Side-chain replacements in a minibinder against a sugar phosphotransferase

The target is protein-N(Pi)-phosphohistidine–sugar phosphotransferase from Lactobacillaceae.

Target sequence: MLEDYVKPDTVFLQLNVKNRNELFALIAKDLFKKGYVKEGFLDFLTHREDNYPTGLRLESGAVAIPHGDPKFIKKPFVAVVTLEQPIVMQRMDDSNQNLPVDELFVLGLDSGTGHIELLQTIIKLIQQGSFVDQIQATKNEEQVLQVIAETEAAEK

Starting binder: QKKKFSDEEKLQFLIFQLIFAINYAKEILEKRAKDDDDDDDDEEDLKVLKKILESIVETVRKLKELMQ

In silico complex, binder last:
């Protein structure tokens, strides 16, 4: 369940950043201070996204699902990120196409098999037509957790 | 009037799942090609690769069903 990985202190709402690298540096620094990640997480996250973009164009917007490597994870998490202004990322299905992204789910699992299952869960939630919009509209972590819990309950 | 829940949306998400799985497999293989002391990771990497392949087959099966 996505709800199990999203913690109150891994929710980053309405961040004001100019680009992907600024965003990644900001969240990686915070997650390191909170004990979620080890050194090397930022470099891997950046390199992984450069080589294997995760941007998803949707009818109602765009999201990205960047991934860490289990070796750089101290405590498993999913960071839920919303942005005040979109940043330019690349499409997963065409890395030559830019995509304005204002909502991200950053995966930091301590097992490789967990990443596959969690991605499938996130995609099912995104397919719920209001989920992405509801996350974008949240104002605090309690609302994020409630949207996730309610959407996951409706999937069952 | 017998439209399924948005065939284009289903196609898009199946393609995303497929690309994600393939890219994840490529990442694991690329990491293994660079790292010469990953004996402890070999069994875990194979388990992850098997799971990825299973996901790819299931995604292709769903894609075939959508095209019918």

All structures here are models, and the effects on binding are computed estimates that have not been tested experimentally.

(1) The binder mutant E27→K/K31→H ranks lower than the starting design. Neither sequence docks in a reliable orientation, so contacts cannot explain the difference. The starting design remains the parent sequence.

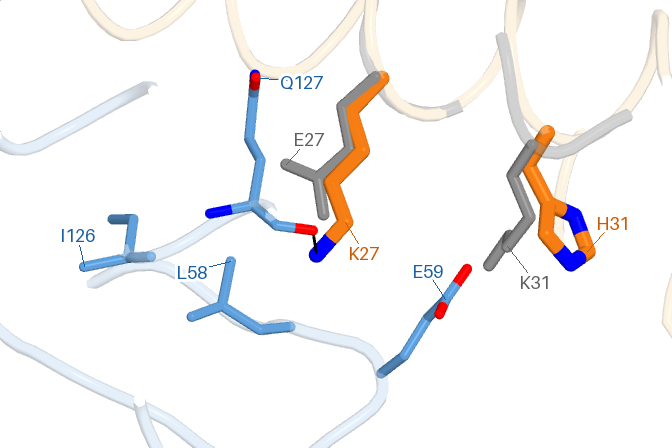
E27→K/K31→H near target L58, E59, I126 and Q127, with the old binder superposed on the new pose (old side chains gray, new ones orange, target residues blue). Dashes in these pictures mark polar contacts in a single prediction; the text goes by what most predictions agree on, which may be fewer bonds.

(2) F16→Y is predicted to be beneficial. A defined binding mode emerges, in which Y16 on the first helix lies against target L56, M92 and D93 and hydrogen-bonds to the backbone of R57. The added hydroxyl plausibly fixes the ring in place. This mutant becomes the parent sequence.

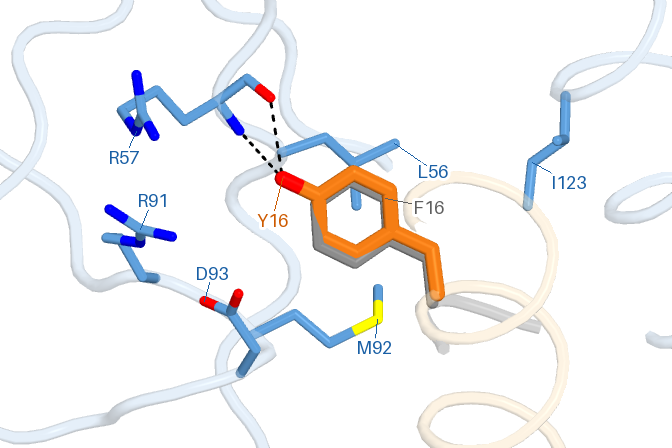
F16→Y beside target L56, R57, R91, M92, D93 and I123.

(3) With N23→M, predicted binding is sharply reduced. N23 rests against target Y52, whereas the mutant has no dependable pose. A longer, nonpolar side chain may suit this site poorly, although one lost contact hardly explains so large an effect.

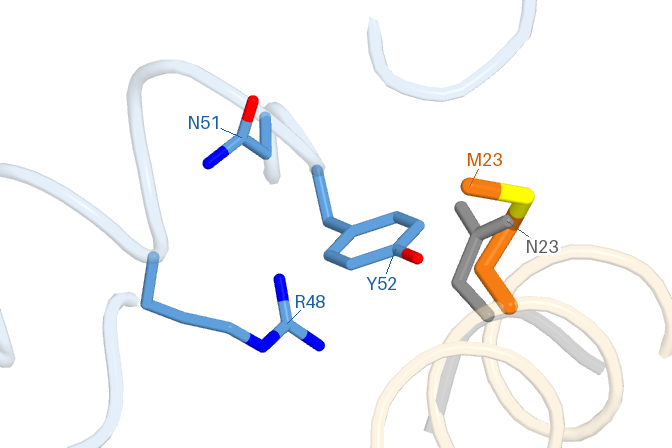
N23→M superposed on the earlier pose, near target R48, N51 and Y52.

(4) K31→A/D42→V leaves predicted binding essentially unchanged. Alanine gives up the salt bridge from K31 to target D69, which therefore appears dispensable. Position 42, on the second helix, makes no lasting contact in either form. The parent sequence stands.

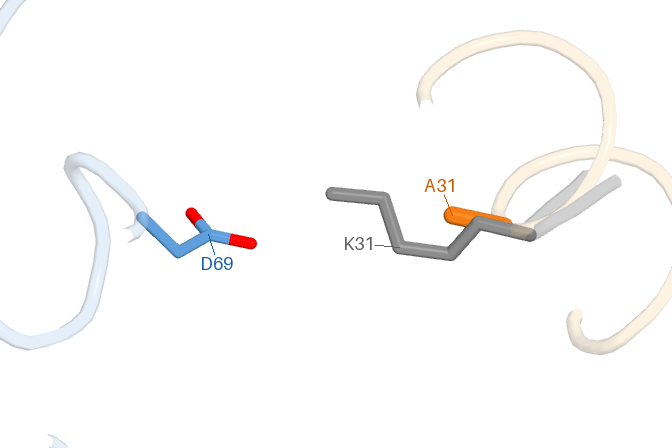
K31→A near target D69.

(5) The calculation disfavors F20→D/A21→V/E27→L/K47→R, and the pose becomes uncertain. In the parent sequence, F20 sits among target I65, H67, M92, I116 and L119, and E27 pairs with target R48, while A21 and K47 only graze the surface. Placing a carboxylate in the largely hydrophobic pocket is a likely cost, but the four replacements cannot be separated.

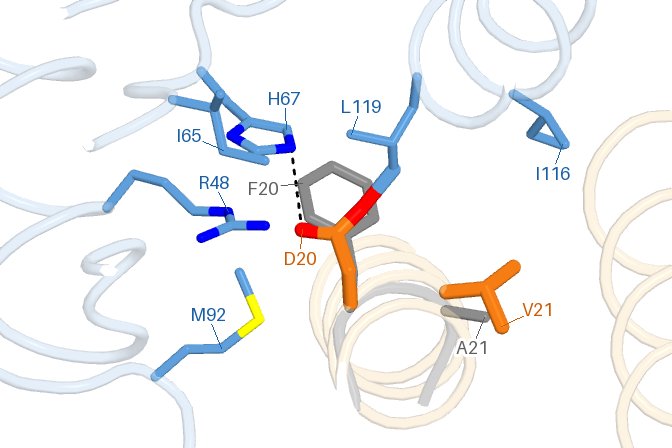
F20→D and A21→V with target R48, I65, H67, M92, I116 and L119.

(6) I19→E/F20→L also ranks lower and lacks a well-defined pose. I19 normally lies against target M92 and D93, so glutamate would bring like charges together, while leucine offers the neighboring pocket less surface than F20. Either could account for the loss.

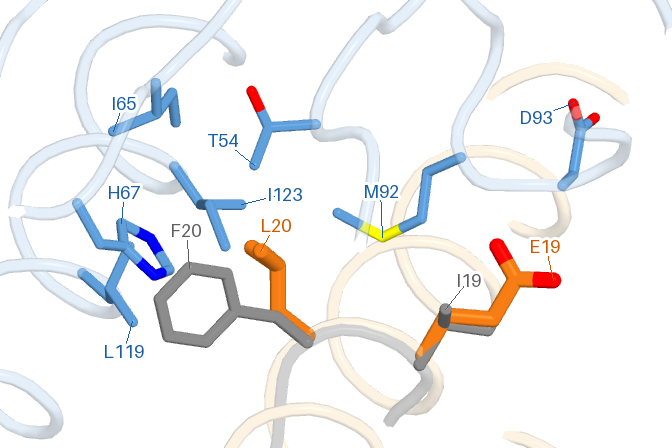
I19→E/F20→L with target T54, I65, H67, M92, D93, L119 and I123.

(7) Predicted binding improves with F5→K/S55→V. Position 5 trades packing on target Q127, Q128 and G129 for a salt bridge to E59. On the second helix, V55 replaces a hydrogen bond to target Q120 with packing on both Q120 and I116. Charge pairing and added nonpolar contact may each contribute, and both replacements are carried forward.

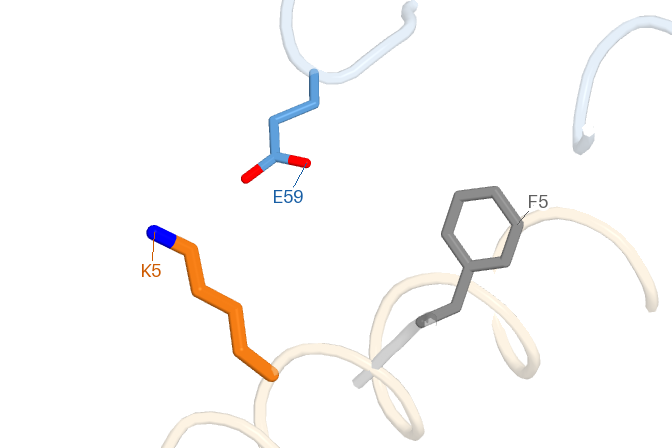
F5→K near target E59, with the old binder superposed on the new pose.

(8) Y16→E/Q17→N is predicted to be strongly deleterious, and no reliable pose remains. The parent's Y16 contacts target L56, D93 and the R57 backbone, and its Q17 meets target I123. Glutamate removes the ring and adds negative charge near D93, a plausible cause, though the shorter residue at 17 may share responsibility.

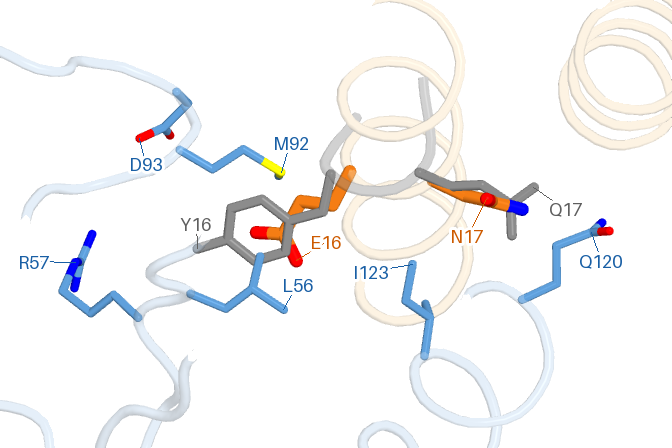
Y16→E/Q17→N with target L56, R57, M92, D93, Q120 and I123.

(9) The mutant N23→R/E27→W ranks lower. R23 keeps the contact with target Y52, reaches M92 and hydrogen-bonds to the P53 and M92 backbones. W27 packs on target R48, D69 and P70 but forfeits the glutamate's salt bridge to R48 and hydrogen bond to H67. Binder K26 and E30 also leave target Y52, and binder K51 leaves target T113. The new contacts apparently fail to offset these losses.

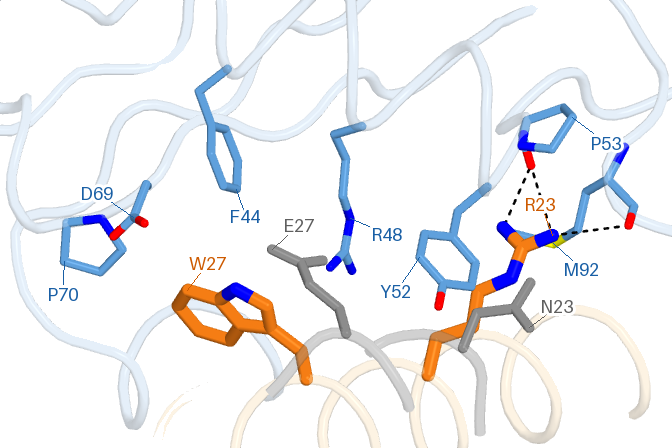
N23→R/E27→W with target F44, R48, Y52, P53, D69, P70 and M92.

(10) K26→R/E30→P is predicted to be neutral and is not retained. Arginine rests on target Y52 as lysine does, while proline drops the hydrogen bond from E30 to that tyrosine. The bond seems to matter little, and proline's tendency to disrupt helices brings no evident penalty here.

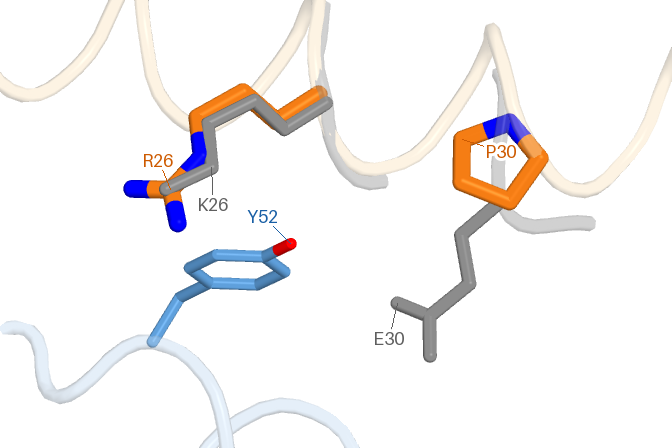
K26→R/E30→P beside target Y52.

(11) F20→Y/V48→T is favored by the calculation and becomes the parent sequence. Y20 still packs on target H67, M92 and L119, no longer on I116, and adds a hydrogen bond to H67. T48 touches target G112 just as valine does. An aromatic ring with a polar tip suits a nonpolar pocket containing histidine, making Y20 the likelier, though unisolated, source of the gain.

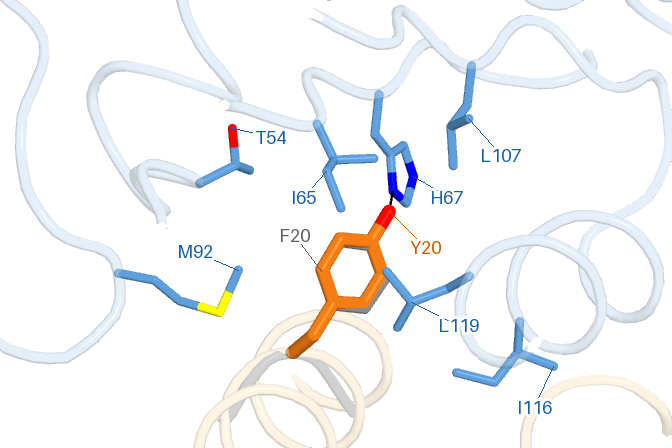
F20→Y with target T54, I65, H67, M92, L107, I116 and L119.

(12) Y20→I/E27→W/I52→M/E58→T ranks far lower, and the binder docks differently. I20 loses target H67 and lies against L56, M92, L119 and I123. W27 moves from target R48 and H67 to L58 and Q127, position 52 shifts from target I116 to M92 and D93, and position 58 loses a marginal contact with target Q120. Removing the polar anchors at 20 and 27 together may release the original orientation.

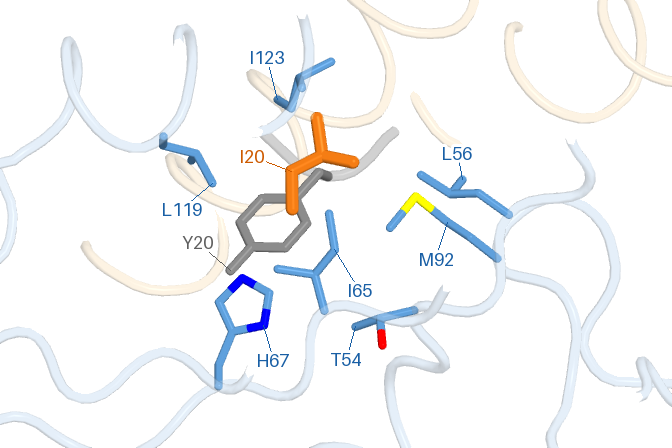
Y20→I with target T54, L56, I65, H67, M92, L119 and I123.

(13) For F13→M/T48→K, predicted binding is reduced. Methionine keeps target L58, I123 and Q127 but misses I126, and K48 still meets target G112. Binder Y24 and I52 both lose their packing on target I116, which may matter more than the local changes.

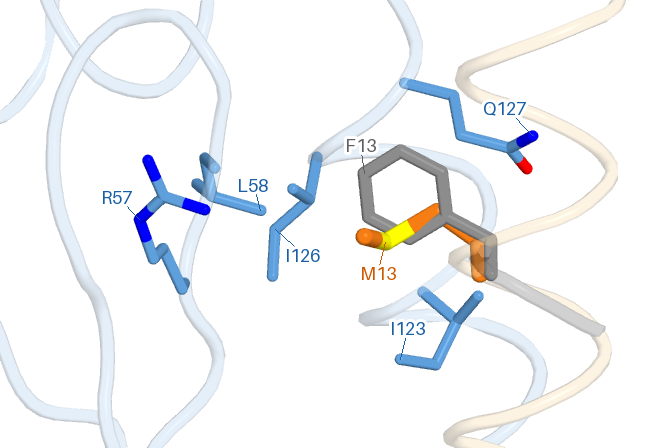
F13→M with target R57, L58, I123, I126 and Q127.

(14) K5→R/F13→Q/Y24→T/E27→Q ranks about level with the parent sequence, which is kept. R5 loses the salt bridge to target E59, and Q13 leaves target L58 and I126 but touches I123, K124 and Q127. T24 gives up target H67, G112 and H115, keeps I116 and hydrogen-bonds to R48. Q27 replaces its predecessor's polar bonds with packing on target F44, R48 and Y52. Gains and losses may cancel, so neither these rings nor the charge at 27 appears indispensable.

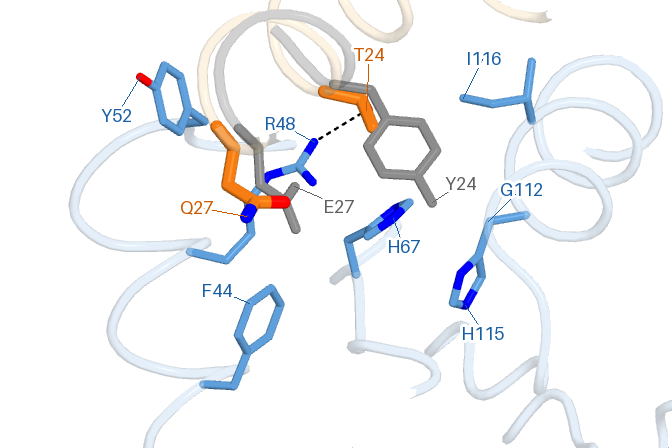
Y24→T and E27→Q with target F44, R48, Y52, H67, G112, H115 and I116.

(15) E9→R/A21→L ranks higher, and both replacements are kept. E9 sits close to the like-charged target E59, whereas R9 forms a salt bridge with it as the one from binder K5 disappears. R9 also packs on target Q127 and hydrogen-bonds to its backbone. Leucine turns alanine's faint contact with target I116 into packing on I116 and L119. Relieved repulsion and better hydrophobic filling are both plausible contributors.

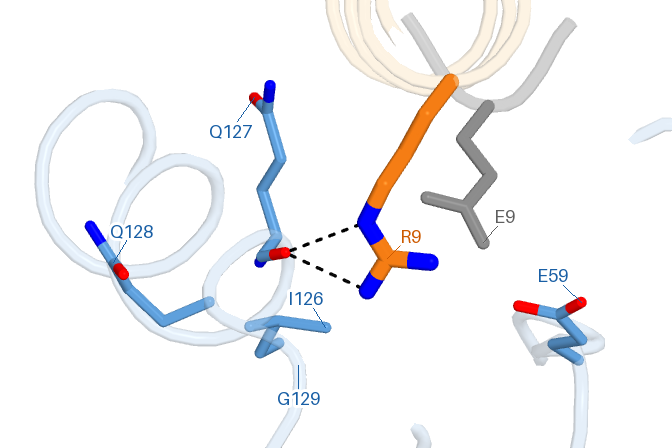
E9→R with target E59, I126, Q127, Q128 and G129.

(16) The calculation favors F13→L/I22→K/D38→S/R61→V, which becomes the parent sequence. L13 retains target I123, I126 and Q127 while losing L58, and the other three positions make no persistent target contact before or after. Binder K10 gains target Q127 and binder Q12 regains a bond to the target R57 backbone, but Y24 and E27 lose target H115 and H67, respectively. These mixed changes do not clearly explain the improvement.

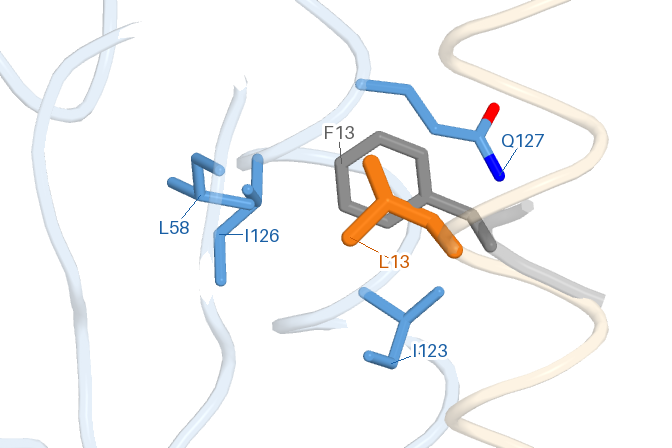
F13→L with target L58, I123, I126 and Q127.

(17) Q12→V/V57→A has no appreciable effect on predicted binding and is not adopted. Valine cannot form the side-chain hydrogen bond from Q12 to the target R57 backbone and only brushes that residue, suggesting that the bond is optional. Binder position 57 stays clear of the target.

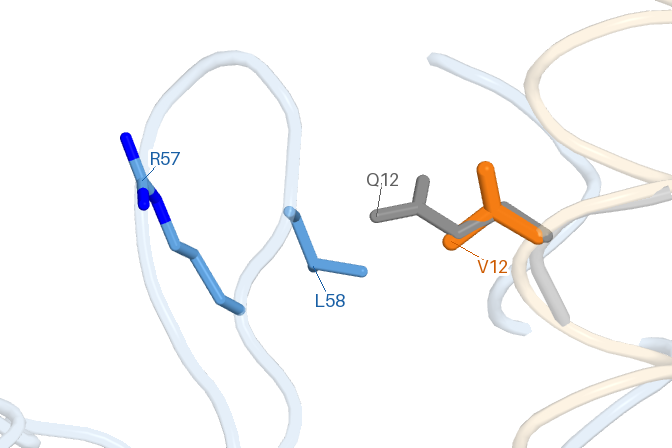
Q12→V beside target R57 and L58.

The best design is mutant 16, which ranks far above the start and has a confidently modeled interface.

Final binder: QKKKKSDERKLQLLIYQLIYLKNYAKEILEKRAKDDDSDDDDEEDLKTLKKILEVIVETVVKLKELMQ

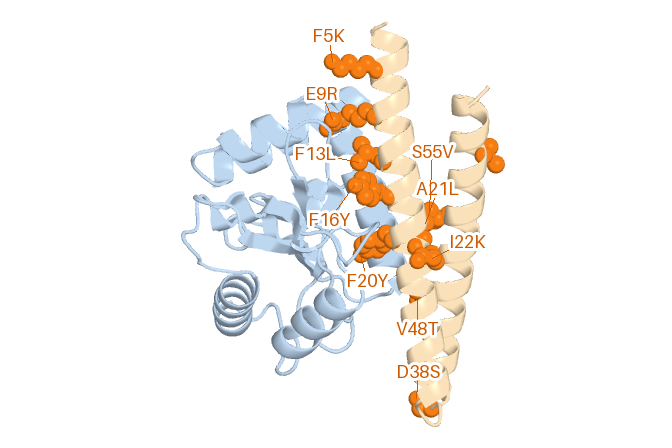
The final complex, with the target pale blue, the binder pale orange and side chains that differ from the start as orange spheres.

The predictions favor an interface carried by the first helix and centered on two tyrosines: Y16 against target L56, M92, D93 and the R57 backbone, and Y20 against target H67, M92 and L119. Around them, the preferred designs place nonpolar side chains at 19 for target M92, at 13 for target I123 and I126, and at 21, 52 and 55 for target I116, although glutamine is tolerated at 13 in one combination. At the edges, they favor arginine at 9, near target E59 and bonded in the final model to the I126 and Q127 backbones, asparagine at 23 against target Y52, and glutamate or glutamine at 27 by target R48. The polar bonds from binder 12, 30 and 31 appear expendable.

The calculations argue against methionine at 23 and, with the caveat that these were tested only in combinations, against acidic residues at 16, 19 or 20, aliphatic residues at 20, and tryptophan at 27.